Mutating a minibinder against a HotDog domain

A glutamate stands out on this site, a charged residue on a helical surface made largely of alanine, leucine, methionine and phenylalanine, next to an exposed strand edge. The target is an acyl-CoA thioesterase-like N-terminal HotDog domain-containing protein, and its partner is a 64-residue minibinder. All structures and changes in binding here come from calculation, not experiment.

Target sequence: MSDDLLPTRGEQVQAFLGRTPFAQEIGMRCEVMGDEMTAIMPFQQKLIGNFTIQALHGGAIAAFLELTAMAQVYLVTEHLERPPRPINITIDYLRQGHAKDTFARATITKMGRRMCSVRAEAWQDERSKPVTSLLAHFKVSGD

Starting binder: MYRLVDITVNYEGDTYEFVIEAEKDDDGTKSYSLRLVKSTSDDNEEVIEAFKFLFKHLKEILLQ

The two are predicted to dock like this:
């Protein structure tokens, strides 16, 4: 019997982001559709890291991507009570981020019993031309 | 002191390797630090400063 008082996993992901101070600081939002999600970091002037060229703060984009990857893993690992812990992260800066909204999606490339591999990309104009990419591995122990 | 998260950054042809480490003091207090372990660049200050932003985020996650 379905318990209408219990949150769906998508609602649990939204609640996690809603109580994460850093997600609030960068204005992160996400749209969850089943086991997929699209994240957005709306532009804010405080996200500019290089004011001379109006470039987004590289650390903000990196954190946005890490949160996106973490949330994606959390979305599909219903046995976990908490979002998974990252083990390692590789970040590639591919193109300059401009003063505009940034979007991201993550893809699980391997789901193991103890570890999950995730690739995420952030883009502003065209999804085929990401500004930054991330590869991460998360501990997903506890099956 | 032990490593919790390894972070590799590739930016404009250079590679920066950071770690987030944990240390437990004699009185049981835990502390976390971000450290640049290796870099192909001679000028690391800007990347280090940018990644303090990511460290702040991850530190909060690790404390939960």

The binder's first strand pairs with the target's edge, with Asp6, Thr8 and Asn10 making backbone hydrogen bonds along target Ile87, Ile89, Ile91 and Tyr93. Its helix covers the adjoining surface, where binder His57 hydrogen-bonds to that glutamate, Glu66. Each design is made from, and compared with, the best so far, called the template. Mutations always refer to the binder.

T8F/L54E/E60D is computed to be strongly unfavorable. No reliable pose emerges. In the template, binder Leu54 rests on target Ala62 and Ala63, so a plausible cause is a carboxylate buried on nonpolar surface near Glu66, though the other mutations may contribute.

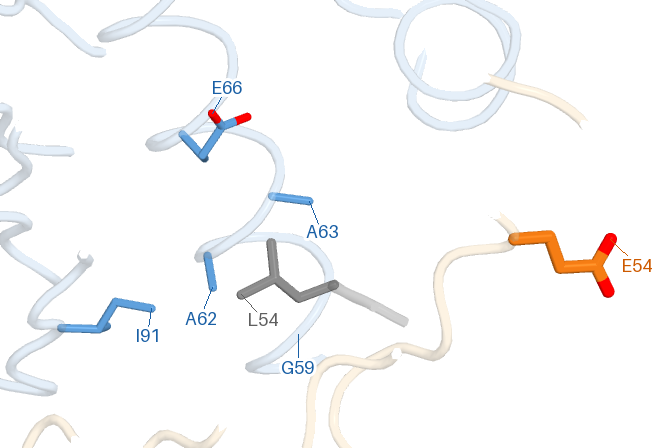
L54E overlaid on the template's pose near target Ala62, Ala63 and Glu66, with the old side chain gray, the new one orange and target residues blue. Throughout, dashed lines are the polar contacts of just the one model drawn; the text goes by what most predictions agree on, which may be fewer bonds.

D6Y/I7L/N10V is predicted to impair binding. The strands stay paired, and the new Tyr6 and Leu7 lie against target Asn88 and Ile89, respectively. Valine, however, cannot make the side-chain hydrogen bond from binder Asn10 to target Asp92, and the helix loses contact with target Ile26 and Arg85. These losses may outweigh the added packing.

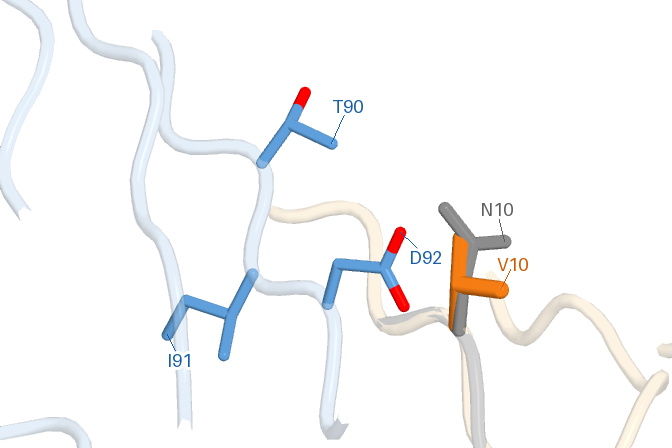
N10V beside target Thr90, Ile91 and Asp92.

With V5A/L58I/Q64E, the modelled interaction gets weaker. Binder Ala5 meets target Ile87 where valine met Ile89, and binder Ile58 gives up leucine's contact with target Glu66, only grazing Pro86 and Ile89. Position 64 stays peripheral, so looser packing at 5 and 58 is the likelier cause.

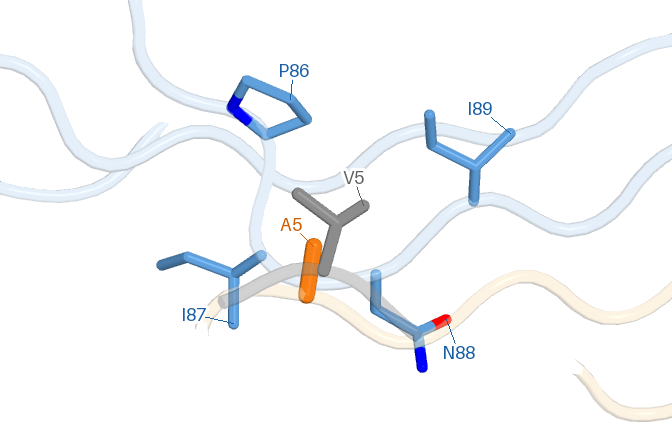
V5A along the target strand from Pro86 to Ile89.

The calculation strongly disfavors I7T/L62F. Locally little looks amiss: Thr7 sits closer against target Ile89, and Phe62 adds target Pro86 to the existing Arg85 contact. Farther along the helix, though, binder Phe51 leaves target Ala62, Ile91 and Tyr93, suggesting that the helix seats less well.

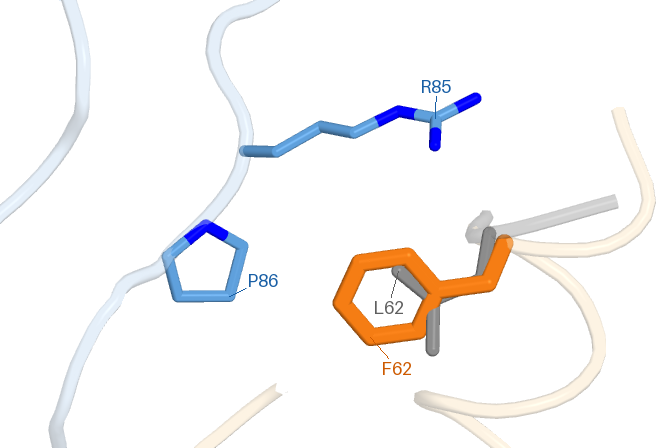
L62F next to target Arg85 and Pro86.

V5F/L54A/I61K is predicted to impair binding severely. Lys61 forms a salt bridge with target Glu66 but surrenders isoleucine's contact with Met70. The short Ala54 touches target Gly59 in place of Ala62 and Ala63. Phe5 moves from target Ile89 to Pro86 and Ile87, and binder Asp6 loses its backbone bond to Ile87. The salt bridge apparently cannot repay all this.

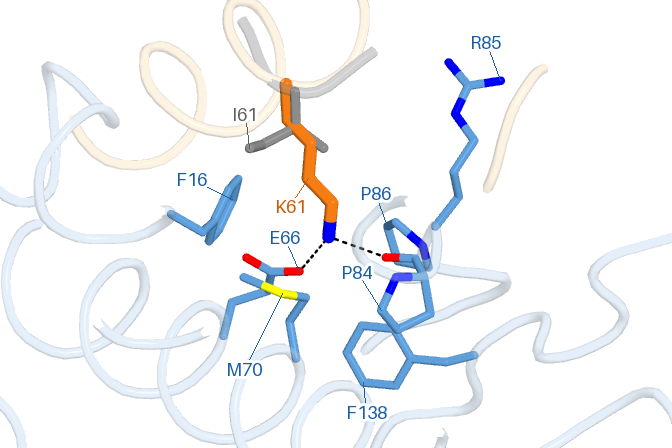
I61K among target Phe16, Glu66 and Met70.

I7T/L58I/Q64F is heavily disfavored by the calculation. There is no dependable pose to inspect. Of the replaced residues, only Leu58 makes substantial contact, with target Glu66. A beta-branched isoleucine may fit that helical position poorly, but its effect is not isolated.

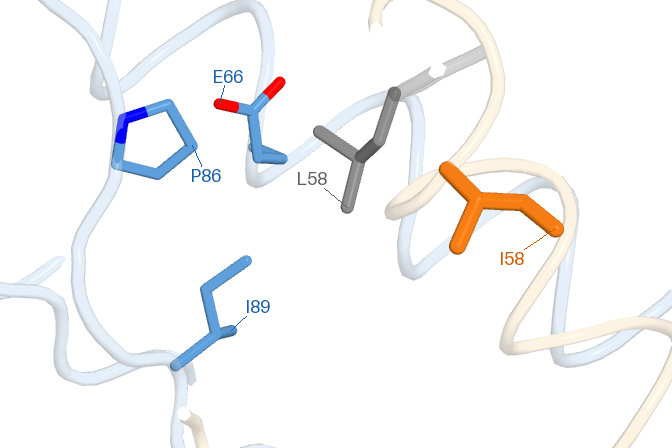
L58I overlaid on the template's pose, with target Glu66, Pro86 and Ile89.

For V9L/N10D/L54K, the computed result is very unfavorable. This complex cannot be placed with confidence either. Judging from the template, Asp10 would face the like charge of target Asp92, and Lys54 would bring a charge onto the target alanines that leucine covers.

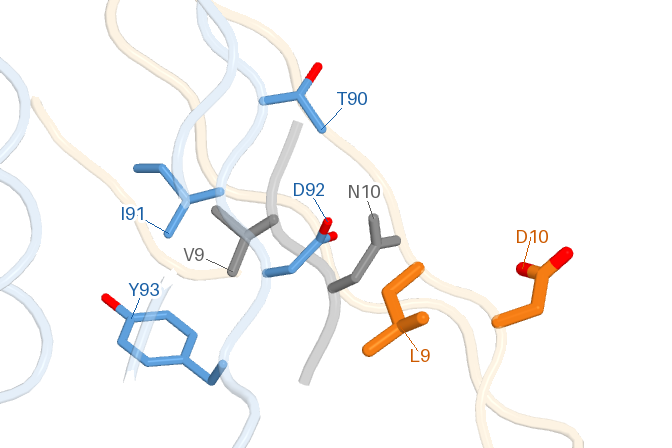
N10D and V9L overlaid on the template's pose, along target Thr90 to Tyr93.

L4W/V5W/D6I makes the modelled interaction much weaker. Trp5 hydrogen-bonds to the backbone of target Pro86 but leaves Ile89, while binder positions 4 and 6 lose their backbone bonds to target Arg85 and Ile87. Binder Phe51 also loses target Ala62 and Tyr93. Adjacent tryptophans may be too bulky for this end of the strand to lie flat.

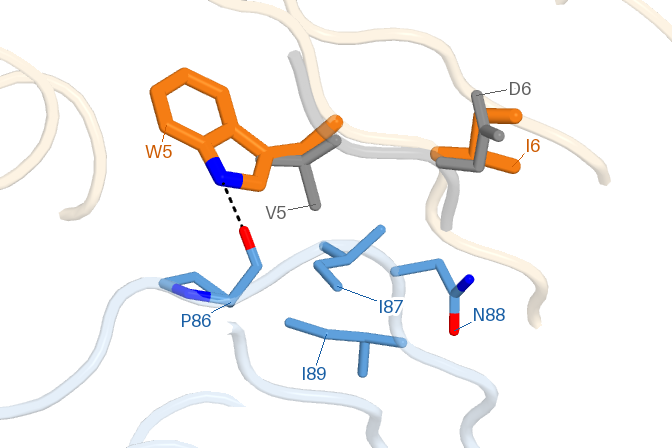
V5W and D6I opposite target Pro86 to Ile89.

L4Y/I61M is predicted to improve binding and becomes the template. The longer, flexible Met61 keeps target Met70 and also reaches Phe16. Tyr4 loses the backbone bond to target Arg85, and binder Leu62 leaves that residue too, but binder Arg3 now lies against it despite their like charges, and binder Val5 gains target Pro86. Methionine's reach is an attractive explanation, although the mutations are not tested separately.

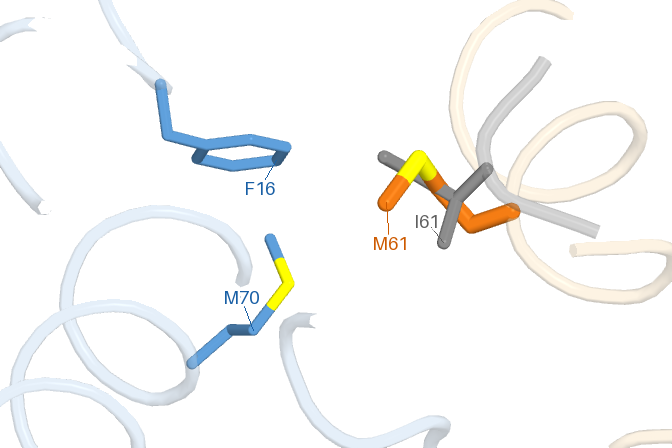
I61M with target Phe16 and Met70.

On this template, I7Y/K56F is computed to be unfavorable. Tyr7 keeps target Ile89 and adds a hydrogen bond to Glu66, while Phe56 loses lysine's faint contact with target Phe22 and Glu25. The pose shifts, perhaps to make room for the tyrosine ring.

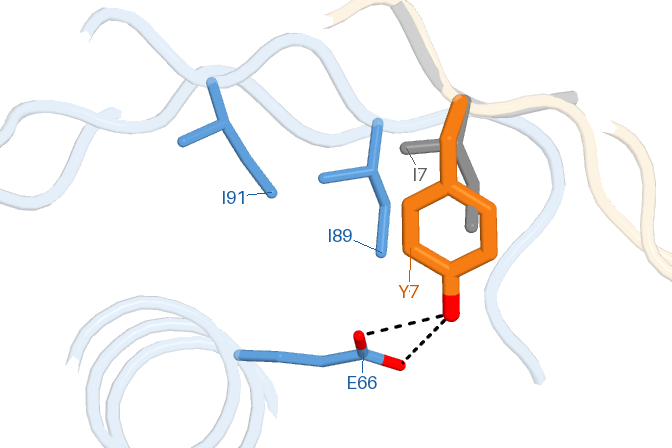
I7Y near target Glu66, Ile89 and Ile91.

The modelled interaction gets far weaker with T8R/L54W. Arg8 preserves threonine's contacts, and Trp54 extends beyond the target alanines to Glu66, Ile89 and Ile91. Meanwhile binder Val5 comes off target Asn88 and Ile89. The indole may crowd the neighboring strand, though the arginine could share the blame.

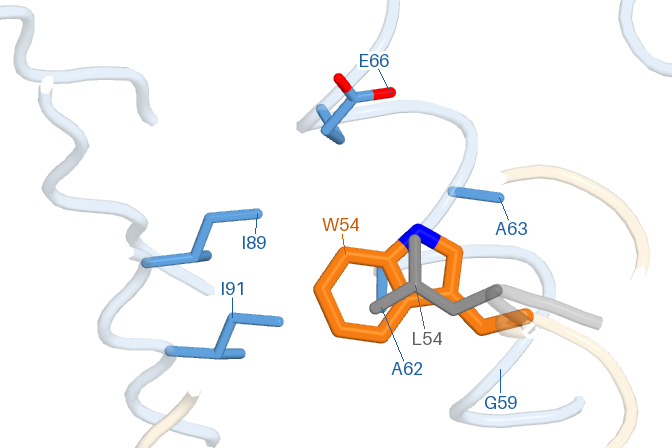
L54W amid target Ala62, Ala63, Glu66, Ile89 and Ile91.

I7W/T8I/Y11L is strongly disfavored in the calculation. The mutated positions keep their partners, including target Ile89, Thr90 and Tyr93, so their own contacts explain little. The clue may be binder Val5, which loses target Ile87, Asn88 and Ile89, possibly displaced by the nearby tryptophan.

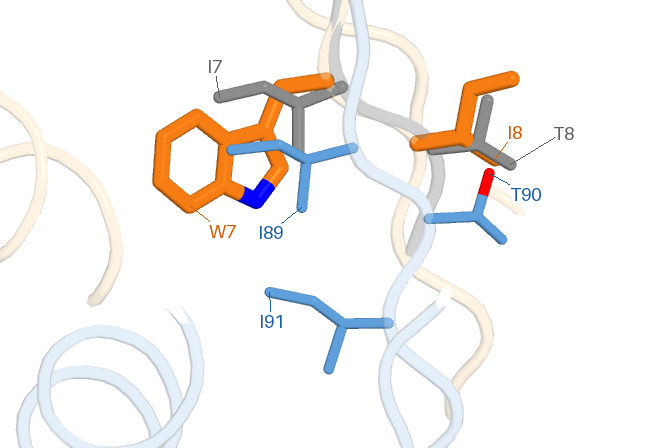
T8I and I7W against target Ile89, Thr90 and Ile91.

N10Y/F51Y is predicted to impair binding greatly. Tyr10 keeps the backbone pairing and touches target Thr90 but forfeits the hydrogen bond to Asp92. Tyr51 gains a hydrogen bond to target Tyr93 and loses Ala62. Its hydroxyl may be awkward in this largely nonpolar spot, although these modest changes hardly account for so large an effect.

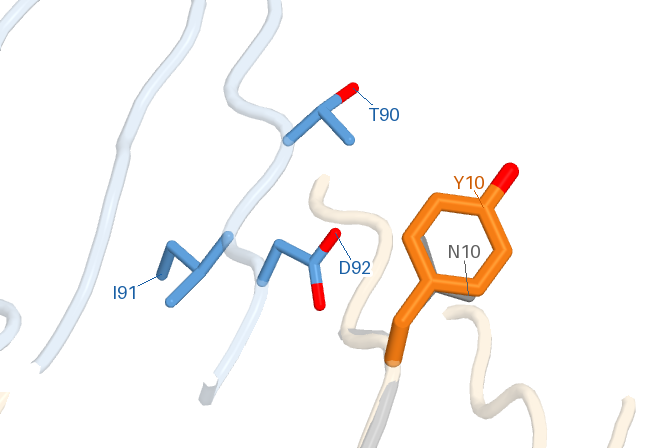
N10Y across from target Thr90, Ile91 and Asp92.

R3P/V9I/L58E weakens the modelled interaction. Ile9 keeps target Tyr93, and Pro3 removes both the repulsion and the contact with target Arg85. Glu58 puts a negative charge beside target Glu66, where leucine was simply packed, and that is a likely cost. Binder Phe51 also slips off target Ile91.

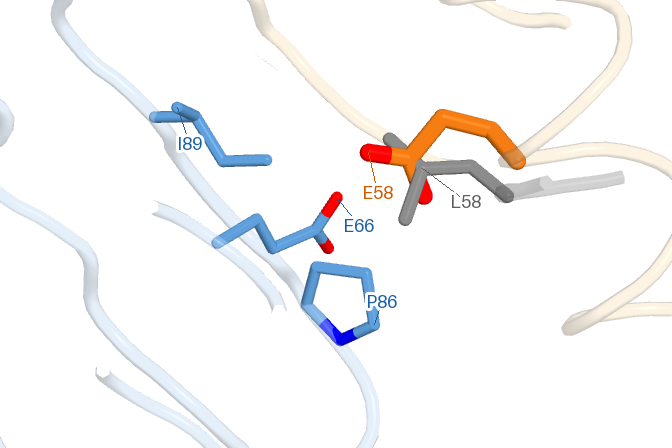
L58E with target Glu66, Pro86 and Ile89.

Y4I/F53L/L54F is favored by the calculation and is carried forward as the template. Phe54 retains target Ala62 and Ala63 and extends to Glu66, Ile89 and Ile91, bridging the target's helix and strand. Tryptophan reaches the same residues, but with phenylalanine binder Val5 stays on Ile89, suggesting that the smaller ring fills the space without crowding. Leu53 keeps target Phe22, His57 and Ala60 while dropping Gly59, and Ile4 remains marginal. Either may also contribute.

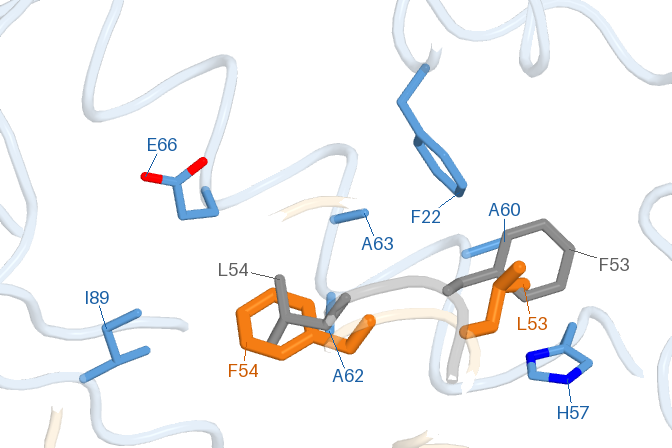
F53L and L54F with target Phe22, His57, Ala60, Ala62, Ala63, Glu66 and Ile89.

N10H/F51P is computed to be highly unfavorable. His10 reproduces asparagine's contacts, including the hydrogen bond to target Asp92, so suspicion falls on Pro51. It abandons target Ala62, Ile91 and Tyr93, and proline can also distort a helix.

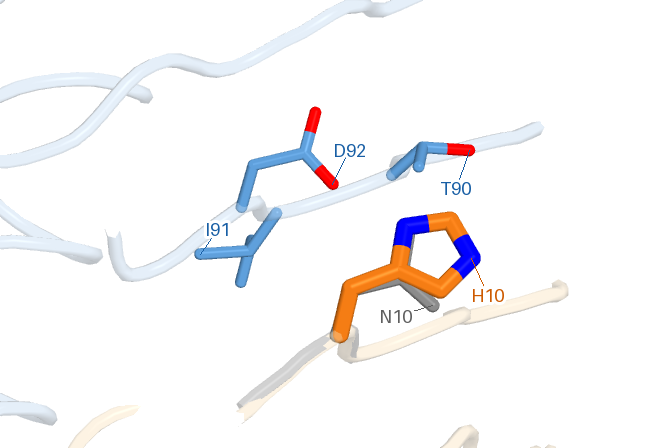
N10H alongside target Thr90, Ile91 and Asp92.

D6N/H57S/M61V leaves predicted binding essentially unchanged, and the template stays. Binder Ser57 keeps target Phe22 but loses Ala63, Leu67 and the hydrogen bond to Glu66. In exchange, Asn6 hydrogen-bonds to target Asn88, and Val61 touches target Phe16, Met70 and Pro83, whereas methionine in this template meets only Phe16. Gains and losses may cancel.

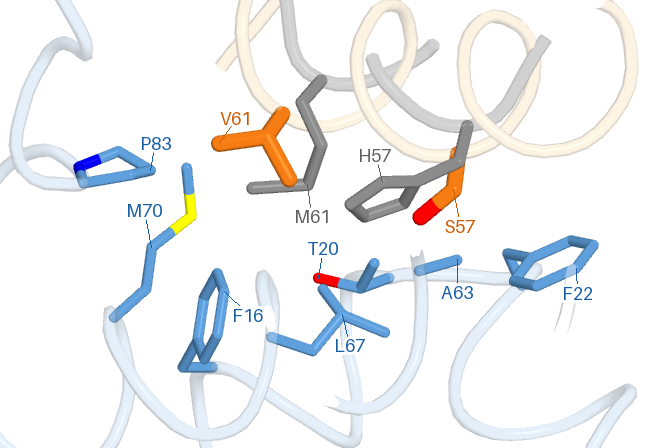
M61V and H57S with target Phe16, Phe22, Ala63, Leu67, Met70 and Pro83.

The calculation disfavors V5E/N10Y/M61Y. Tyr61 spreads over target Phe16, Met70, Pro83 and Pro86 and hydrogen-bonds to the backbone of Pro83 and Pro84. But Glu5 trades target Ile89 for Pro86 and Ile87, Tyr10 lacks the hydrogen bond to target Asp92, and binder Phe54 loses target Ile91. Any benefit at position 61 could be masked by these losses.

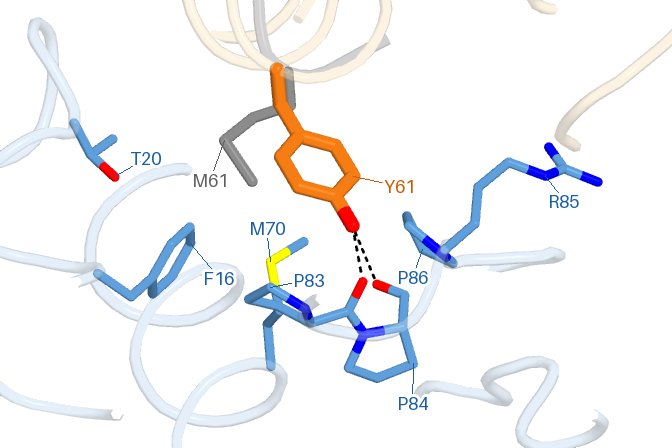
M61Y near target Phe16, Met70 and Pro83 to Pro86.

The best design overall by prediction is the one made by L4Y/I61M followed by Y4I/F53L/L54F. It differs from the start by L4I/F53L/L54F/I61M, and its interface is modelled with confidence.

Final binder: MYRIVDITVNYEGDTYEFVIEAEKDDDGTKSYSLRLVKSTSDDNEEVIEAFKLFFKHLKEMLLQ

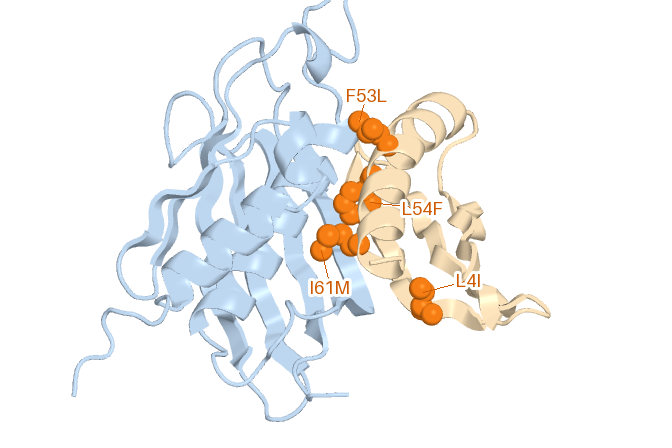
The final complex, with the target pale blue, the binder pale orange and side chains that differ from the start as orange spheres.

The predictions favor a binder that pairs a strand with target Ile87 through Tyr93 and lays a mostly hydrophobic helix beside it. On the binder strand, they favor valine at 5 against target Ile89, isoleucine retained at 7, and a hydrogen-bonding side chain such as asparagine at 10 facing target Asp92. On the binder helix, they favor phenylalanine at 51 and 54 to span the target's helix and strand, a hydrophobic residue at 53 against target Phe22, and leucine at 58. Position 61 suits a nonpolar side chain that reaches target Phe16. Binder His57 offers target Glu66 a hydrogen bond, though it appears replaceable when other contacts compensate.

Because the mutations come in groups, these assignments remain inferences. The designs that fare poorly in prediction suggest avoiding charge at binder positions 54 and 58, either alanine or tryptophan at 54, large aromatics at 5 and 7, and proline or tyrosine at 51. An added local contact is seldom favored when the strand or binder Phe51 loses its seat in return.